Target, a DUF3006 domain-containing protein from Caryophanon: MPLTEYTLDRYEHDYAIFLKRPEECEQLLVHRSEMLGTAQAGDICTVIPQNGKFIVQVLSNKTKQVQHQAEDLLAKLRNKKKRT

Starting design, a 94-residue minibinder: DEERRAFREQARAVGLAFERLFLLIRKEKRKGRSKYYRELYRLARRYPTLAARYARRLVDSDDEFAREVVEFFAEVFYERGFYKQAAELLRALQ

Backbone model:
Amino acid sequence: MPLTEYTLDRYEHDYAIFLKRPEECEQLLVHRSEMLGTAQAGDICTVIPQNGKFIVQVLSNKTKQVQHQAEDLLAKLRNKKKRT
Amino acid sequence: DEERRAFREQARAVGLAFERLFLLIRKEKRKGRSKYYRELYRLARRYPTLAARYARRLVDSDDEFAREVVEFFAEVFYERGFYKQAAELLRALQ
Repeated sequence: MPLTEYTLDRYEHDYAIFLKRPEECEQLLVHRSEMLGTAQAGDICTVIPQNGKFIVQVLSNKTKQVQHQAEDLLAKLRNKKKRT
Repeated sequence: DEERRAFREQARAVGLAFERLFLLIRKEKRKGRSKYYRELYRLARRYPTLAARYARRLVDSDDEFAREVVEFFAEVFYERGFYKQAAELLRALQ
């Protein structure tokens, strides 16, 4: 079975709120005490329940690739707005 | 389960709040800053992924004014580290 990917949407108090990709219509709440691994809001992660805990792994290469794409596109948008 | 139902109800309510803010901003049609853009920013910060869903619906609408608001969302998402969502919106704006 392929690993389910999540976006870490935010932290609220002691909970991390993950949204299941790609639709992000279903949330998974993970208490920080049950979370093995660290992530920042916006990170794309795998979240695997195991032995009453959740193993969280950030997909760093995927995140950096998308960051570069967003930077390039945003620069193009800002340049167009300057010319008009 | 009850959490899924609660999330769907929250998502519906948040979506209506975004729609209300969009309509208020469009009605103002003011150059520069609007108090409703500040509220839009605050709501998008609190519910980043629901904001992204709403912004995607706006880009699909072909409303010329909606594109201005989508540009605003894309900048907010980039600032907040939601790079996938920012990139998707920016590609749609090309």

The site combined a target helix with neighbouring strands and loops. Binder helices 4 and 5 covered a nonpolar helical face formed by target Val66, Ala70, Leu73, Leu74 and Leu77, while binder Pro48 and Thr49 met target Asp9 on a strand. All structures and outcomes here were predicted by computation, not measured, and real binding may differ.

## Step 1

Arg4→Lys + Arg53→Gly + Tyr83→Lys: predicted to be a much worse binder. The variant could not be placed reliably on the target. Only binder Tyr83 among the replaced residues had made steady contacts, against target Val66, Gln67 and Ala70. A charge may suit that largely nonpolar patch poorly, although this mutation was not tested alone.

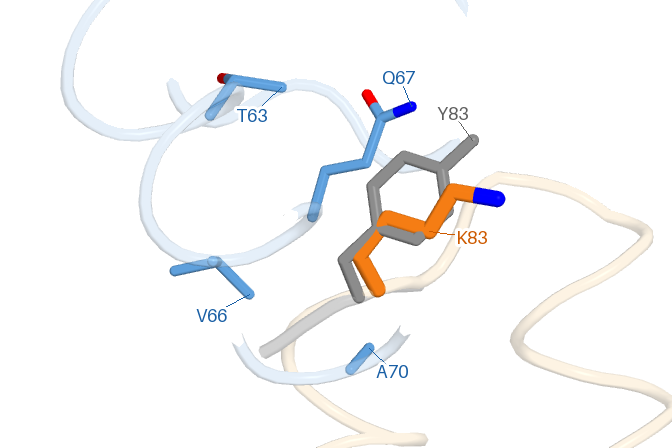
Tyr83→Lys beside target Val66, Gln67 and Ala70, with the old side chain gray, the new one orange and target residues blue. These views use one predicted model apiece and draw its polar contacts as dashes; a bond that most other predictions lack is treated as absent in the text.

## Step 2

In silico, the affinity of Tyr47→Ile + Arg53→Lys + Glu71→Asp + Leu90→His fell far below that of the starting design. No dependable complex emerged. Binder Leu90 had rested on target Leu73, Leu74 and Leu77, and binder Glu71 had paired with target Lys81. A polar histidine and a shorter acid may have disrupted these interactions.

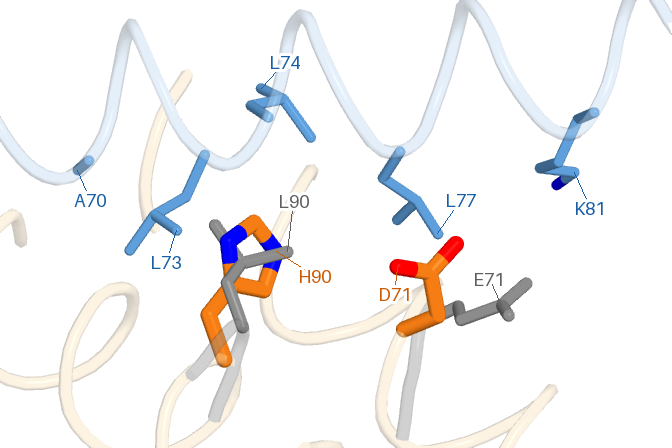
Leu90→His and Glu71→Asp, overlaid on the earlier pose, near target Leu73, Leu74, Leu77 and Lys81.

## Step 3

Arg46→Tyr + Arg53→Lys left predicted binding about level with the starting design, which was retained. Binder position 46 only grazed target Arg10 with either side chain. Binder Lys53 gained a hydrogen bond to the backbone of target Glu23, without evident benefit.

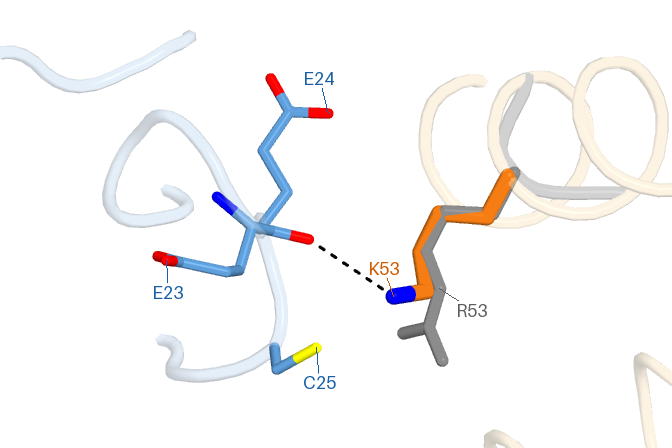
Arg53→Lys near target Glu23, Glu24 and Cys25.

## Step 4

The Thr49→His + Glu75→Trp + Tyr83→Gln variant showed sharply reduced binding in the model. Its placement was uncertain. Binder Thr49 had hydrogen-bonded to target Asp9, an arrangement that bulkier histidine might not reproduce. Binder Glu75 and Tyr83 had both lain against the target helix, so any of these mutations could have contributed.

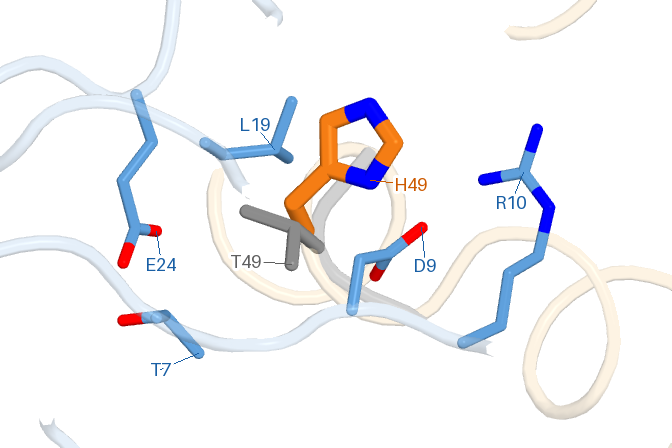
Thr49→His, overlaid on the earlier pose, near target Asp9, Arg10 and Leu19.

## Step 5

The predicted interface for Pro48→Asn + Gln94→Phe was about as good as the starting one. Binder Asn48 added a hydrogen bond to the backbone of target Asp9, and binder Phe94 covered target Leu73, Lys76 and Leu77, where glutamine had made little contact. These gains did not explain the flat result, and neither mutation was kept.

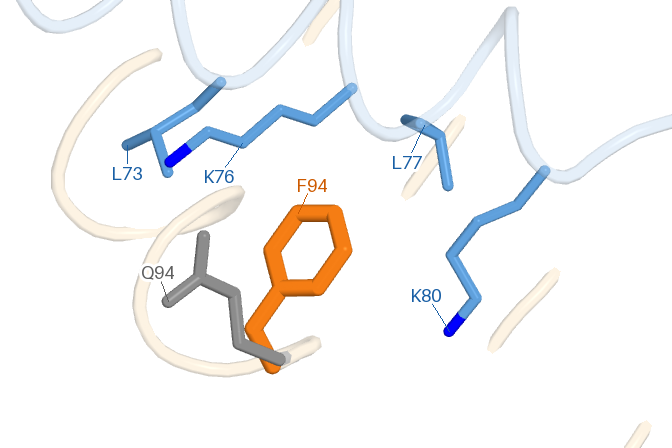
Gln94→Phe beside target Leu73, Lys76 and Leu77.

## Step 6

Glu3→Pro + Leu50→Pro + Gly81→Arg + Tyr83→Phe: a much better predicted binder, and the new best design so far. Where glycine had scarcely reached the target, binder Arg81 lay against target Gln40, hydrogen-bonded to the Ala41 backbone and formed a salt bridge with Asp43. Binder Phe83 preserved tyrosine's packing, suggesting that the hydroxyl was dispensable.

Binder Pro3 newly met target Tyr15, and binder Phe7 settled onto target Glu12, Ile17 and Leu29. Binder Pro50 made no steady contact. The added loop and strand interactions plausibly both helped, but their contributions were not separated.

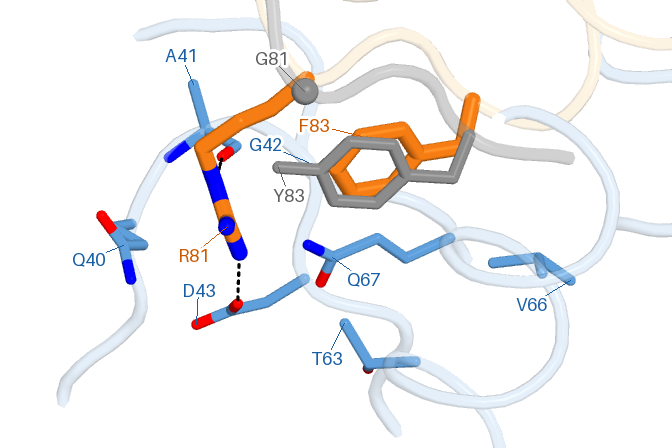
Tyr83→Phe and Gly81→Arg with target Gln40, Ala41, Asp43, Val66 and Gln67.

## Step 7

In silico, the affinity of Pro3→Ala + Arg81→His declined steeply relative to the best design so far. Binder Ala3 lost target Tyr15, while binder His81 only brushed the target loop and no longer paired with its Asp43. Histidine, shorter and mostly neutral, probably could not replace arginine, although either mutation may have mattered.

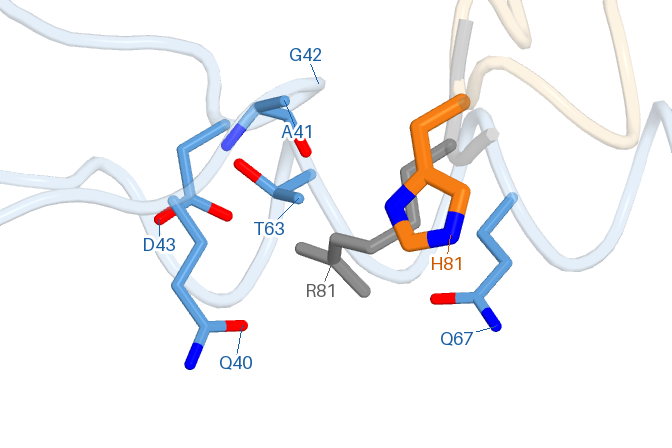
Arg81→His beside target Gln40, Ala41, Gly42 and Asp43.

## Step 8

Lys84→Ile + Arg91→Tyr was expected to give a far poorer binder than the best design so far. Binder Lys84 had hydrogen-bonded to the backbone of target Pro22 and Glu23, whereas isoleucine lay against target Arg21, Ile44 and Val66. Binder Tyr91 largely lost arginine's contact with target Leu73. The new nonpolar packing apparently did not offset the losses.

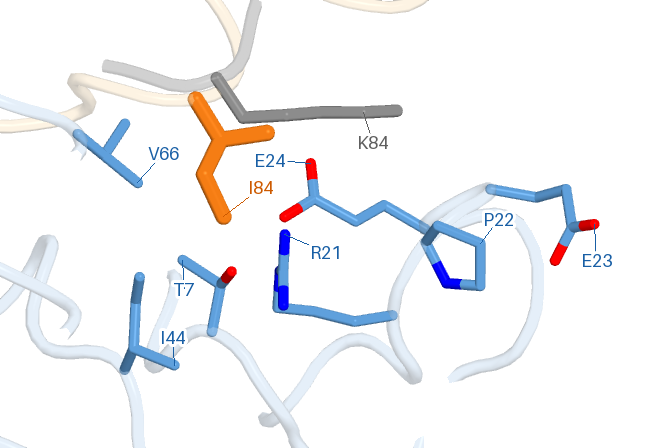
Lys84→Ile among target Arg21, Pro22, Glu23, Ile44 and Val66.

## Step 9

The Arg4→Asp + Phe7→Leu + Phe82→Val + Lys84→Glu variant showed greatly reduced predicted binding. In this combination, binder position 7 lost its packing on target Glu12, Ile17 and Leu29, and binder Val82 fell short of target Leu19. Binder Glu84 exchanged lysine's hydrogen bonds for a salt bridge with target Arg21. Reduced coverage of the strands may have outweighed that pairing.

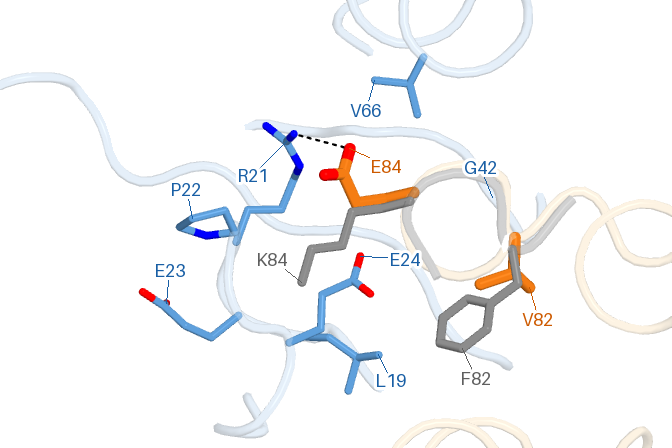
Lys84→Glu and Phe82→Val near target Leu19, Arg21 and Glu24.

## Step 10

The modelled interface for Tyr47→Asp + Lys84→Arg was much worse than that of the best design so far. Binder Asp47 brought a negative charge near target Glu12, which lost its salt bridge to binder Arg46. Binder Arg84 paired with target Glu24 but gave up lysine's bonds to the loop backbone. Both repulsion and lost hydrogen bonds were plausible causes.

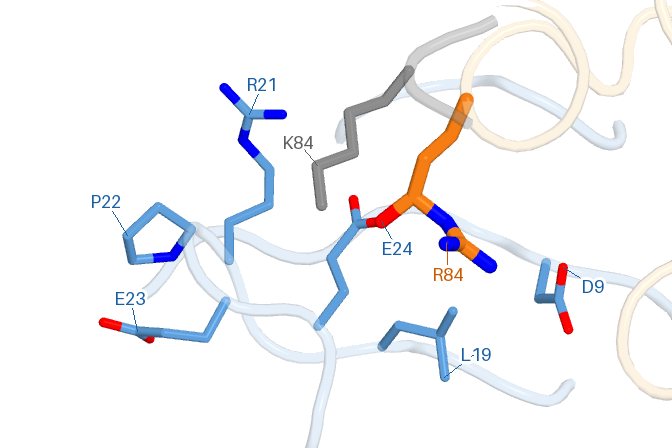
Lys84→Arg beside target Pro22, Glu23 and Glu24.

## Step 11

Pro3→Ile + Glu75→Tyr + Phe83→Trp: a worse binder by prediction. Binder Ile3 still met target Tyr15. Binder Tyr75 stayed on target Leu74 but, being uncharged, lost the salt bridge to target Arg78. Binder Trp83 kept target Val66 and Gln67 but not Ala70, so the larger ring offered no evident compensation.

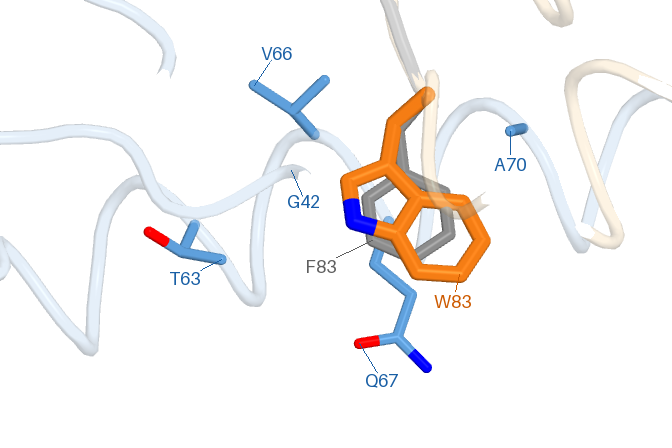
Phe83→Trp beside target Val66, Gln67 and Ala70.

## Step 12

In silico, the affinity of Lys84→Ser + Leu90→Ala improved on the best design so far, and both mutations were carried forward. Binder Ser84 replaced lysine's loop contacts with a hydrogen bond to target Arg21, so those contacts were not indispensable. Binder Ala90 retained target Leu73 and Leu74, while binder Leu93 took over target Leu77. Smaller side chains may have let helix 5 sit more favorably.

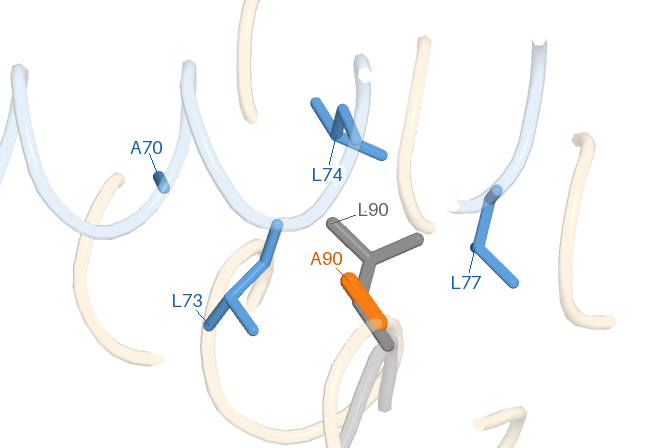
Leu90→Ala facing target Ala70, Leu73, Leu74 and Leu77.

## Step 13

Phe7→Val + Phe82→Val + Phe83→Met was predicted to give a far poorer binder than the best design so far. Binder Val7 only skimmed the target strands, and binder Val82 again lost target Leu19. Binder Met83 remained against target Val66 and Gln67 and also reached Ala70. The short valines therefore seemed the likelier cause.

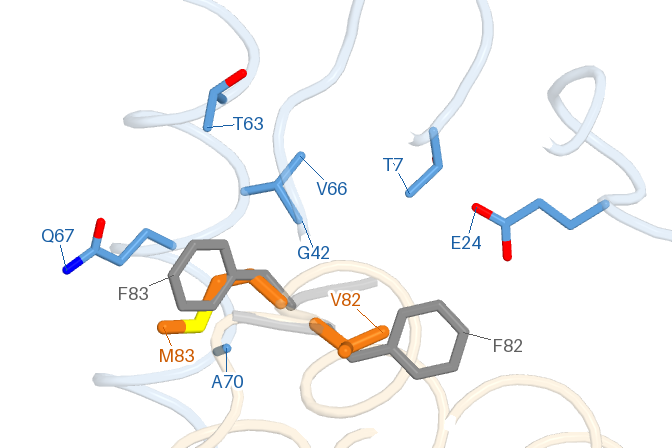
Phe83→Met and Phe82→Val near target Gly42, Val66, Gln67 and Ala70.

## Step 14

The Phe7→Leu + Arg67→Phe + Gln94→Leu variant showed improved computed binding and became the best design so far. Binder Leu7 this time preserved the packing on target Glu12, Ile17 and Leu29, suggesting that its loss in step 9 depended on the surrounding sequence. Binder Phe67 made no steady contact.

Binder Leu94 gave up a hydrogen bond to target Leu73, lay against target Lys76 and Leu77, and kept its backbone bond to target Lys80. This nonpolar contact may have helped, although similar packing by phenylalanine had accompanied no gain in step 5.

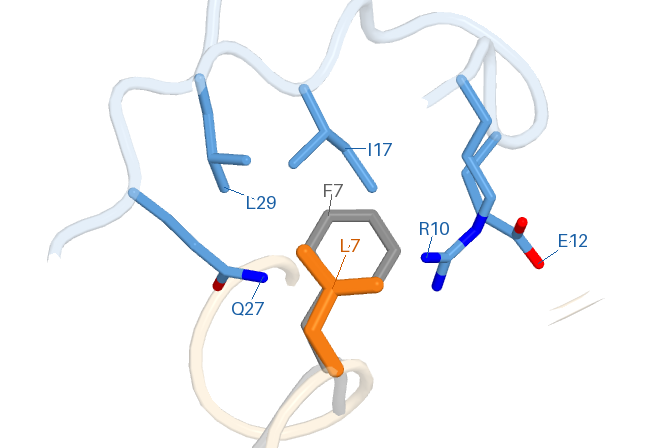
Phe7→Leu against target Glu12, Ile17 and Leu29.

## Step 15

The predicted interface for Tyr78→Phe + Phe82→His was worse than that of the best design so far. Binder Phe78 kept tyrosine's packing on target Gln67, Ala70, Glu71 and Leu74. Binder His82 left target Leu19 to hydrogen-bond with target Asp9, which lost its contacts with binder Pro48 and Arg80. Histidine may thus have displaced more useful interactions.

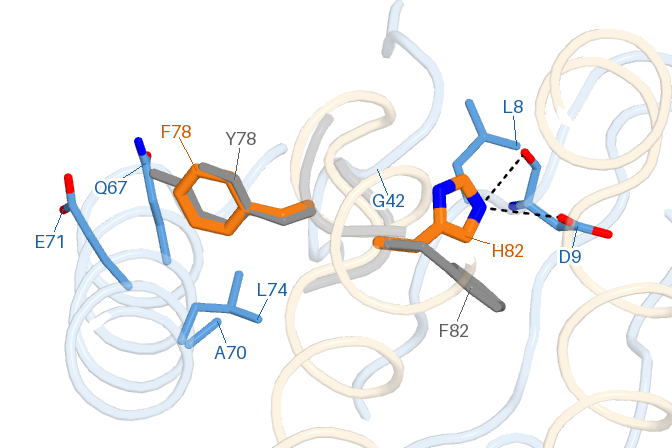
Tyr78→Phe and Phe82→His with target Asp9, Gln67, Ala70, Glu71 and Leu74.

## Step 16

Arg46→His + Glu71→Tyr + Ala74→Phe + Ala87→Val: predicted to bind less well. Binder Phe74 and Val87 added packing along the target helix. However, binder positions 46, 71 and 75 lost their salt bridges to target Glu12, Lys81 and Arg78, respectively. Extra nonpolar bulk apparently did not make up for the charge pairing.

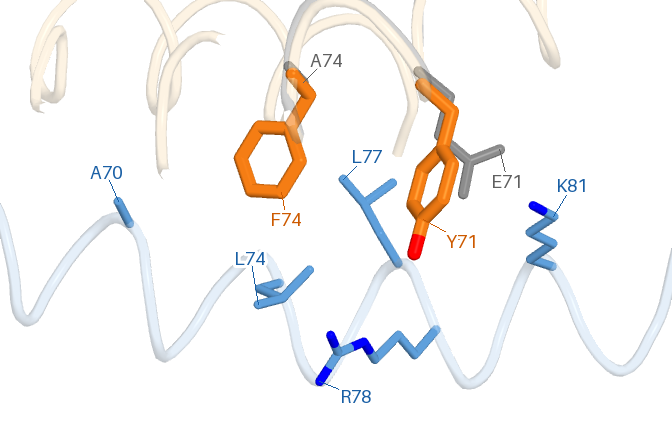
Glu71→Tyr and Ala74→Phe beside target Leu74, Leu77, Arg78 and Lys81.

## Final design and target preferences

The best design overall came from step 14: DEPRRALREQARAVGLAFERLFLLIRKEKRKGRSKYYRELYRLARRYPTPAARYARRLVDSDDEFAFEVVEFFAEVFYERRFFSQAAELARALL

It carried Glu3→Pro + Phe7→Leu + Leu50→Pro + Arg67→Phe + Gly81→Arg + Tyr83→Phe + Lys84→Ser + Leu90→Ala + Gln94→Leu. Its interface was modelled with confidence, and its predicted binding far exceeded that of the start.

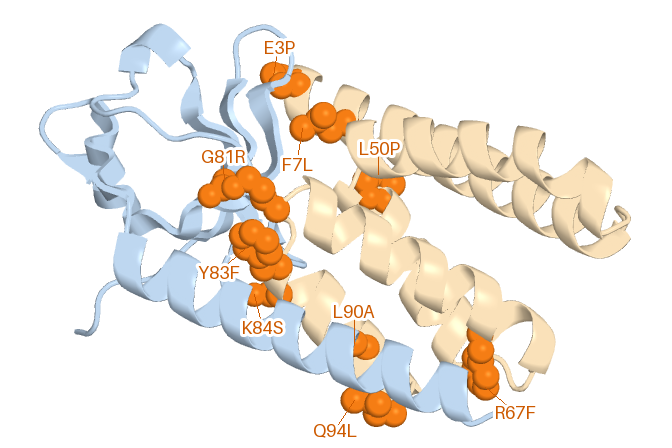
The final complex, with the target pale blue, the binder pale orange and side chains that differ from the start as orange spheres.

Along the target helix, the predictions favored aromatic binder residues at 78 and 83, small ones at 87 and 90, and leucines at 93 and 94. On the strands, they favored binder Pro3 against target Tyr15, leucine or phenylalanine at binder position 7 against target Ile17 and Leu29, and binder Phe82 against target Leu19.

Around this packing, they favored polar partners: binder Thr49 and Arg80 for target Asp9, binder Arg46 for target Glu12, binder Arg81 for target Asp43, binder Ser84 for target Arg21, and binder Glu71 and Glu75 for target Lys81 and Arg78. Disfavored binders carried valine at 7 or 82, histidine at 81 or 82, lysine or glutamine at 83, an acid at 47, or aromatics replacing the glutamates at 71 and 75. Because mutations always came in groups, each preference remained an inference.